Researcher: The target is a BrnT family toxin: MSKSPDFNRLQRFDWDVSNINKNKEKHKVEHQECEEIFTNKPLVFIEDKQHSQTENRWGALGKTNKGRLLVIYFTIRTDKIRVISARDQGKKDRLAYKLAENLSKKQSKERGDKSK

The starting nanobody, numbered sequentially along its chain, is: EVQLVESGGGLVQAGDSLRLSCTASGRSLSSYYAAWFRQAPGKEREFVSVIRPSNGISDYADSVRGRFSISADSAKNTVYLQMNSLKPEDTAVYYCAVAPPDMNVFALLYDDKAHWGQGTQVTVSS

Co-folded model of the target and the binder:
């Protein structure tokens, strides 16, 4: 059974000189854009199968405030989100994200906004 | 672990209907998203429809929306795909797949955790 992180408790980012500009240089993704996907909905977690036992890694599909669709791979370190890579969603990512948007809209209507 | 058995395929004429079934054993489908995919010869596997059996919430690929209907019967641990107004381009092997709830349906698109059955052939002649 796969797990997603508990982001209700994780609202800070682990930026330093080694990673803050990395994805801007590689993929034209600003670090602020990375942060935005974690506050916008939907946010979809996918597994990163290449992580080690000493470091939990996850992928996330999300959108920026301006609607840019990103896929971000990250770890959790000392209860902070550490972004490893961030780039535009590919074809498979966009299909997955569209499904998440549709399913999330239907679920929110049925559940009546009971989530915390 | 979960085991999936697909059935209901066949040879039909354009405009006909078929109902496919996917029966699970080993675990209740209410713990999973369930989906149908299809693969025509020489093409990549393509998403068709998804359902969450616990609440019936579903979605469809645009190519089948309005013609296909997915449903679930939790008592029989079975997911159905009702295919109406079939067209020759619907010809494919249809596969049922499930993904764990925490990885959501999207694991199926990445083929990371999906188990695929052997599939059931649907052939629609002109």
């Amino acid at each position: 059974m796969s797990k997603s992180p508990d982001f209700n408790r994780l609202q800070r980012f682990d930026w330093d000189v080694s990673n803050i500009n990395k994805n801007k240089e590689k993929h034209k993704v600003e670090h602020q854009e990375c942060e935005e996907i974690f506050t916008n909905k939907p946010l979809v977690f996918i597994e990163d199968k290449q992580h080690s036992q000493t470091e939990n890694r996850w992928g996330a599909l999300g959108k920026t405030n301006k609607g840019r669709l990103l896929v971000i791979y990250f770890t959790i370190r000392t209860d902070k989100i550490r972004v490893i890579s961030a780039r535009d969603q590919g074809k498979k990512d966009r299909l997955a994200y569209k499904l998440a948007e549709n399913l999330s809209k239907k679920q929110s209507k049925e559940r009546g906004d009971k989530s915390k | 672990e979960v085991q999936l058995v697909e059935s209901g395929g066949g040879l039909v004429q354009a405009g006909d209907s078929l109902r496919l079934s996917c029966t699970a054993s080993g675990r209740s489908l209410s713990s999973y998203y369930a989906a149908w995919f299809r693969q025509a010869p020489g093409k990549e596997r393509e998403f068709v429809s998804v359902i969450r059996p616990s609440n019936g919430i579903s979605d469809y690929a645009d190519s089948v929306r309005g013609r296909f209907s997915i449903s679930a019967d939790s008592a029989k641990n079975t997911v159905y795909l009702q295919m109406n107004s079939l067209k020759p381009e619907d010809t494919a092997v249809y596969y049922c797949a499930v993904a764990p709830p925490d990885m959501n349906v999207f694991a199926l698109l990445y083929d990371d955790k999906a188990h695929w059955g052997q599939g059931t052939q649907v052939t629609v002649s002109s």

Modeller: All structures and binding effects here are computational predictions, not experimental measurements.

Researcher: The first trial is L109D/K113L in the binder's CDR3. L109 rests against target L95, A96 and L99 and has a backbone hydrogen bond to K92, while K113 forms a salt bridge with target E47. What happens?

Modeller: The modelled interaction gets far weaker, with no reliable pose. Burying a charge against that nonpolar helix is probably costly, though losing the salt bridge may matter too.

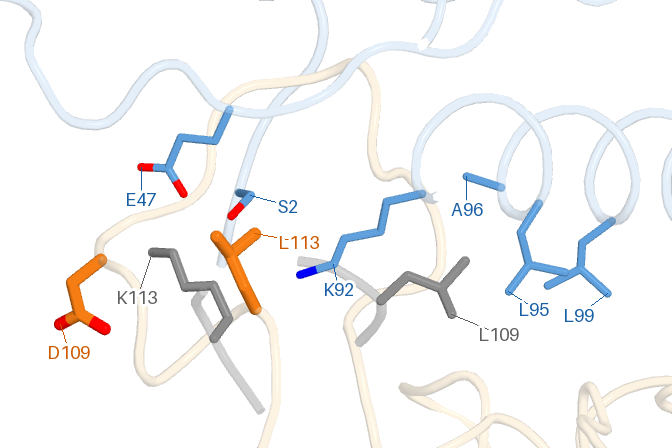
L109D/K113L overlaid on the parent's pose, with old side chains gray, new ones orange and target residues, including E47, L95 and L99, blue. The close-ups each come from a single predicted structure, whose polar contacts are dashed; the text goes by what most predictions agree on, which may be fewer bonds.

Researcher: What about I57Y/D59Y in CDR2? I57 touches target K106 and Q107. D59 contacts target L99, hydrogen-bonds to N102 and pairs with the charge of K106.

Modeller: It ranks far worse, and its placement is uncertain. Two bulky rings may crowd the helix, and neither replaces the negative charge.

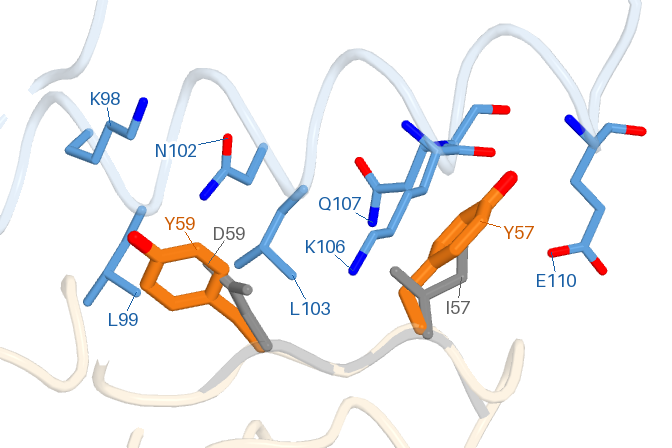
I57Y/D59Y overlaid on the parent's pose, near target N102, K106 and Q107.

Researcher: And L109A alone, shortening the leucine that covers target L95, A96 and L99?

Modeller: It is far inferior by the score and finds no convincing pose. A methyl group seems too small for that hydrophobic patch.

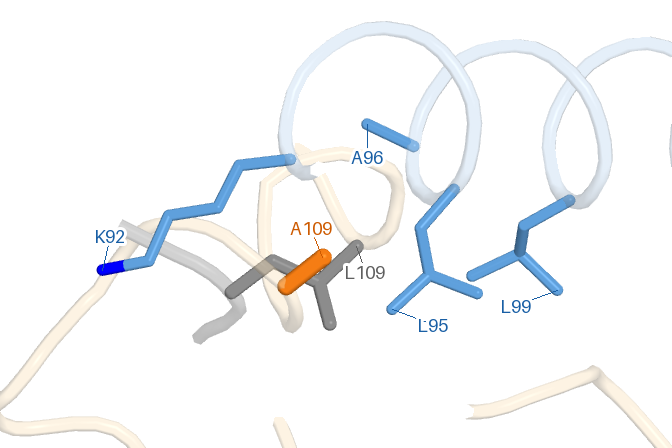
L109A beside target K92, L95, A96 and L99.

Researcher: Next is R52D/F106Y. R52 has no consistent contact, while F106 lies against target V44, A96, L99 and A100.

Modeller: This ranks worse, without a dependable pose. The added hydroxyl may fit poorly among nonpolar residues, but the charge reversal could also be responsible.

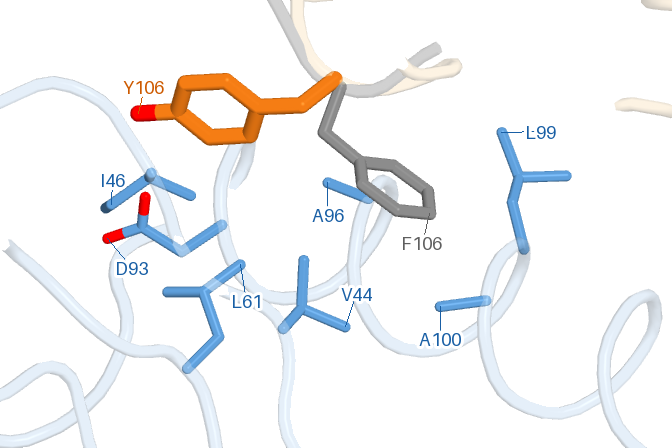
F106Y among target V44, A96, L99 and A100.

Researcher: How does V50G/M103K fare? Binder V50 touches target L103, and binder M103 has no regular partner.

Modeller: It ranks far worse, and the contacts cannot be trusted. Glycine removes a hydrophobic side chain and may loosen CDR2, although neither swap is isolated.

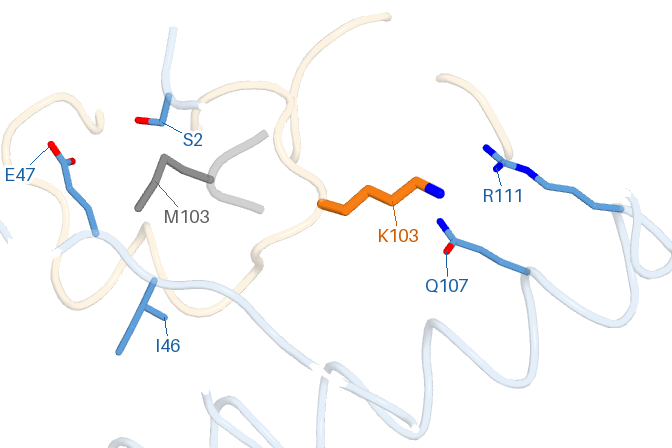
M103K overlaid on the parent's pose, near target I46, E47 and Q107.

Researcher: What does D59S do alone, where aspartate meets target L99, N102 and K106?

Modeller: The modelled interaction becomes much weaker, and no clear pose emerges. Serine is polar but short and neutral, suggesting that aspartate's charge or reach matters.

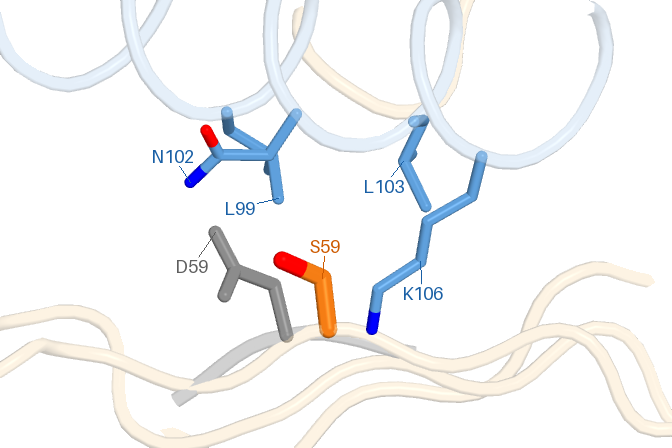
D59S beside target L99, N102 and K106.

Researcher: D59Y/D112H replaces that same aspartate and another that lies against target K49.

Modeller: By the score it is far inferior, again with no settled placement. This fits a need for D59, leaving the histidine's effect unknown.

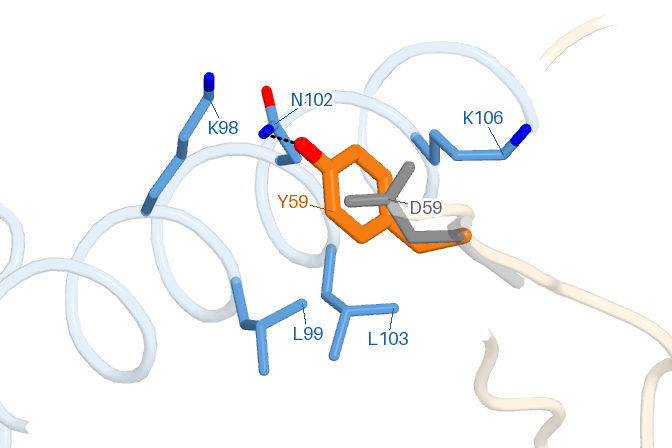
D59Y near target L99, N102 and K106.

Researcher: And S58F/Y110E? S58 has a backbone hydrogen bond to target K106. Y110 touches target K92 and hydrogen-bonds to D93.

Modeller: It ranks far worse, so the starting design is still the parent. The pose is unreliable, but glutamate may repel target D93, and the bulkier binder F58 could contribute.

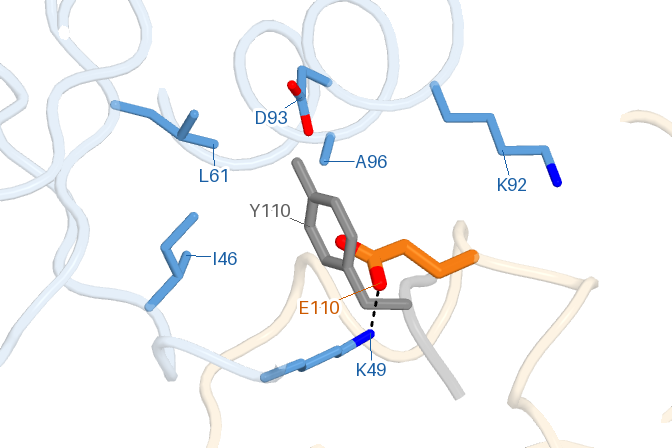
Y110E near target I46, K92 and D93.

Researcher: M103R/L109V changes the methionine with no regular partner and the leucine on target L95, A96 and L99.

Modeller: The modelled interaction gets stronger, and this becomes the parent. V109 contacts target K92, L95 and A96, and binder Y110 gains contact with A96. R103 has no steady partner. Valine may cover the patch while letting its neighbor settle, but the credit belongs to the pair.

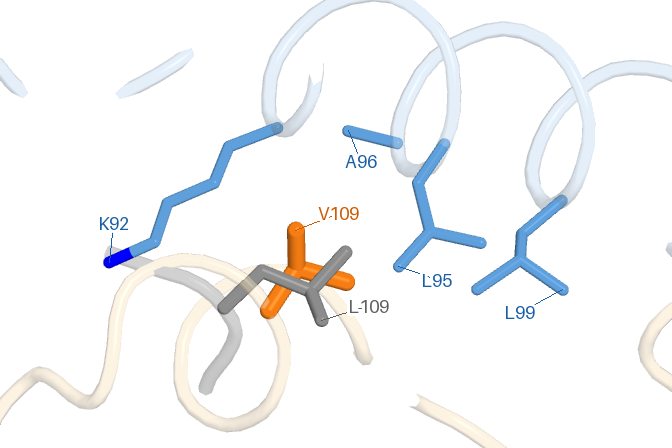
L109V against target K92, L95, A96 and L99.

Researcher: In this parent, Y110 touches target I46, K92 and A96 and hydrogen-bonds to D93. What does Y110K do?

Modeller: It is far inferior by the score. Lysine forms a salt bridge with target D93 but gives up the ring's other contacts, and nearby packing rearranges. A charge pair apparently cannot replace that broad aromatic surface.

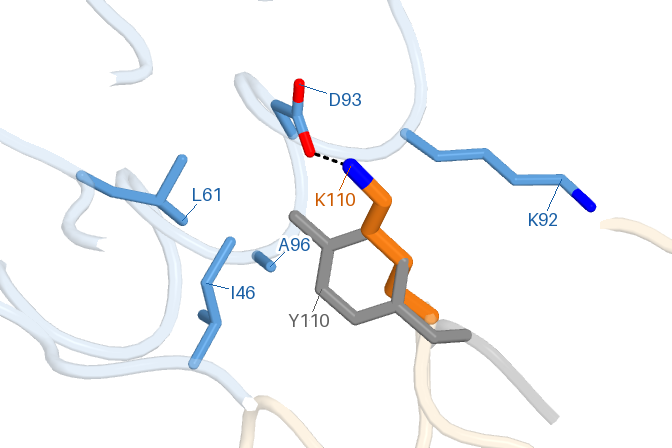
Y110K among target I46, K92, D93 and A96.

Researcher: Next comes V50A/F106L. V50 grazes target L99, and F106 contacts target V44, I46, A96 and A100.

Modeller: It ranks about the same, so the parent stays. The pose shifts, and L106 keeps target V44 and A96. Binder S58 loses its bond to target K106, while binder D59 and Y60 engage target K98 and binder Y33 meets target L103. Gains and losses may cancel.

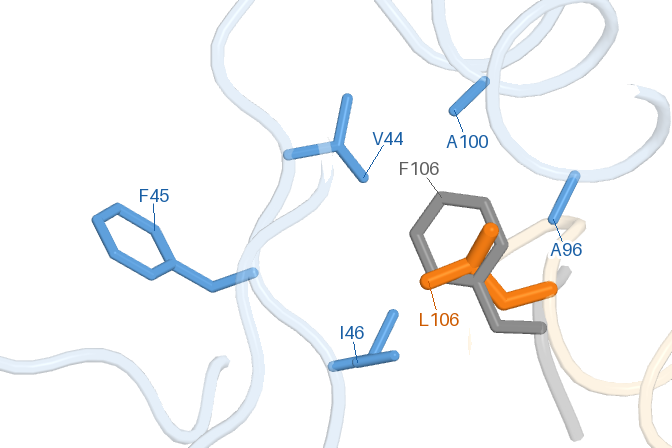
F106L near target V44, I46, A96 and A100.

Researcher: What about Y110L/D111R? The tyrosine spans target I46, K92, D93 and A96, whereas D111 has no lasting contact.

Modeller: The modelled interaction gets far weaker. In a shifted pose, L110 touches only target K92. R111 reaches target I46, Y73 and D93, but binder F47, F106 and V109 lose some packing. The arginine's new bonds seem unable to compensate.

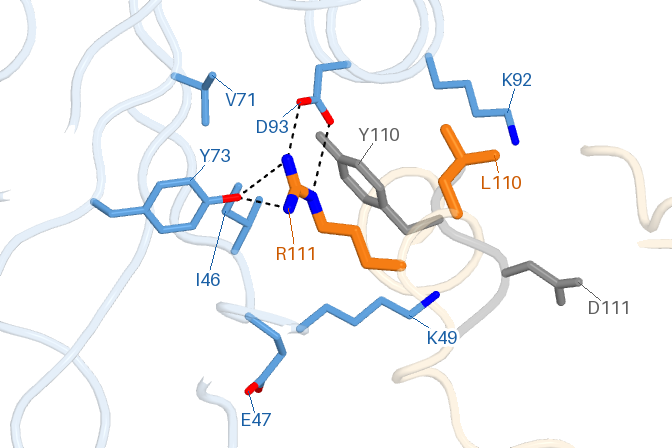
Y110L/D111R near target I46, Y73, K92 and D93.

Researcher: N104Y/Y110G changes that tyrosine again, plus an asparagine that only brushes target M1.

Modeller: It ranks far worse and cannot be placed reliably. Losing the ring at 110 is the likely cause, though the new tyrosine may also interfere.

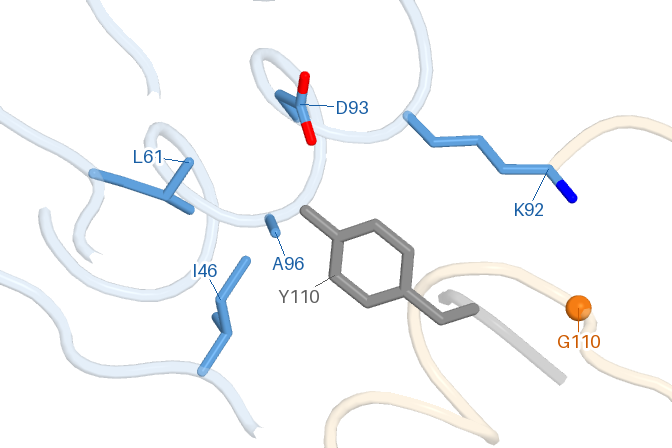
Y110G overlaid on the parent's pose, near target I46, K92 and D93.

Researcher: And S58R/V105I? S58 has its backbone bond to target K106, and V105 rests on target L103.

Modeller: The pair is inferior by the score. R58 keeps the bond and I105 adds target L99, but binder Y110 loses target I46. Extra bulk may displace CDR3, or arginine may be unwelcome near target K106. The contacts do not settle it.

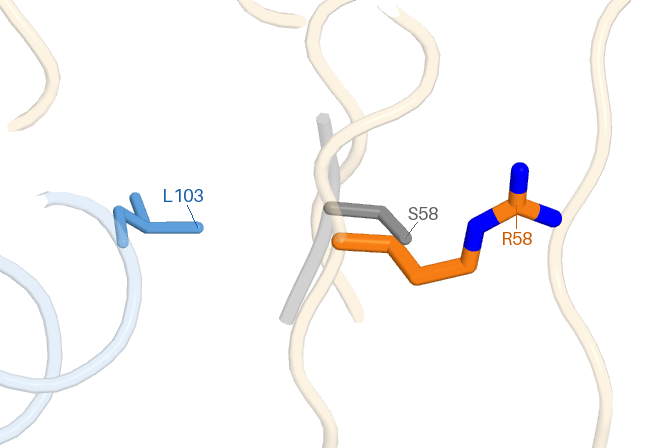
S58R with target L103.

Researcher: What does F106A do, removing the ring that lies on target V44, I46, A96 and A100?

Modeller: It ranks better and becomes the parent. Alanine only skims target I46 and A96. However, binder Y33 gains target L103, binder V105 gains target L99, and binder N104 hydrogen-bonds to the backbone of target F45. The smaller side chain probably lets those residues approach more closely.

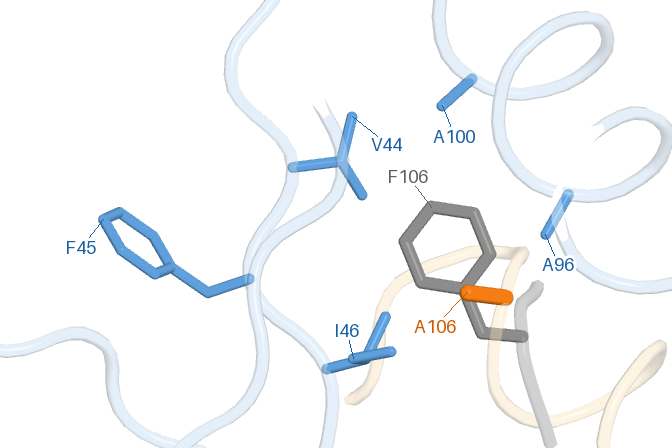
F106A near target V44, F45, I46 and A96.

Researcher: How about R52L/V109F? R52 has no stable partner, and V109 sits on target K92, L95 and A96.

Modeller: The modelled interaction is essentially unchanged, and the parent is kept. L52 grazes target Q107 and F109 adds target L99, while binder D59 loses packing against target N102. Position 109 seems to tolerate a larger hydrophobic group in this setting.

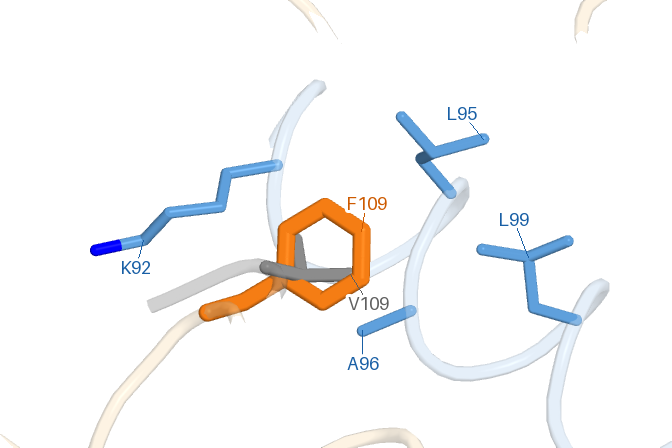
V109F against target K92, L95, A96 and L99.

Researcher: Which design is best overall?

Modeller: M103R/F106A/L109V, which ranks far better than the start: EVQLVESGGGLVQAGDSLRLSCTASGRSLSSYYAAWFRQAPGKEREFVSVIRPSNGISDYADSVRGRFSISADSAKNTVYLQMNSLKPEDTAVYYCAVAPPDRNVAALVYDDKAHWGQGTQVTVSS

Its predicted interface is moderately confident, and here binder R103 forms a salt bridge with target E47.

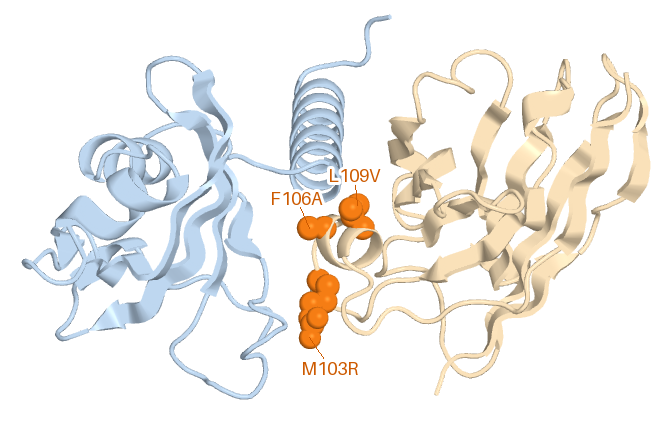
The final complex, with target pale blue, binder pale orange and the M103R/F106A/L109V side chains as orange spheres.

Researcher: So what does this target want from a binder?

Modeller: The predictions favor nonpolar cover along the target helix at L95, A96, L99 and L103, supplied by binder Y33, F47, I57, V105 and V109, with an anchor at either end. Binder D59 offers a carboxylate to target N102 and K106, and binder Y110 combines aromatic packing with a hydrogen bond to target D93. Every variant replacing either anchor ranks far worse.

They also favor a hydrophobic side chain larger than alanine at binder 109, and a small one at 106, which appears to let binder N104 reach the target's strand. They disfavor alanine at 109 and, on the less certain evidence of paired swaps, aspartate at 109, tyrosine at 106, glycine at 50 and bulky residues at 58.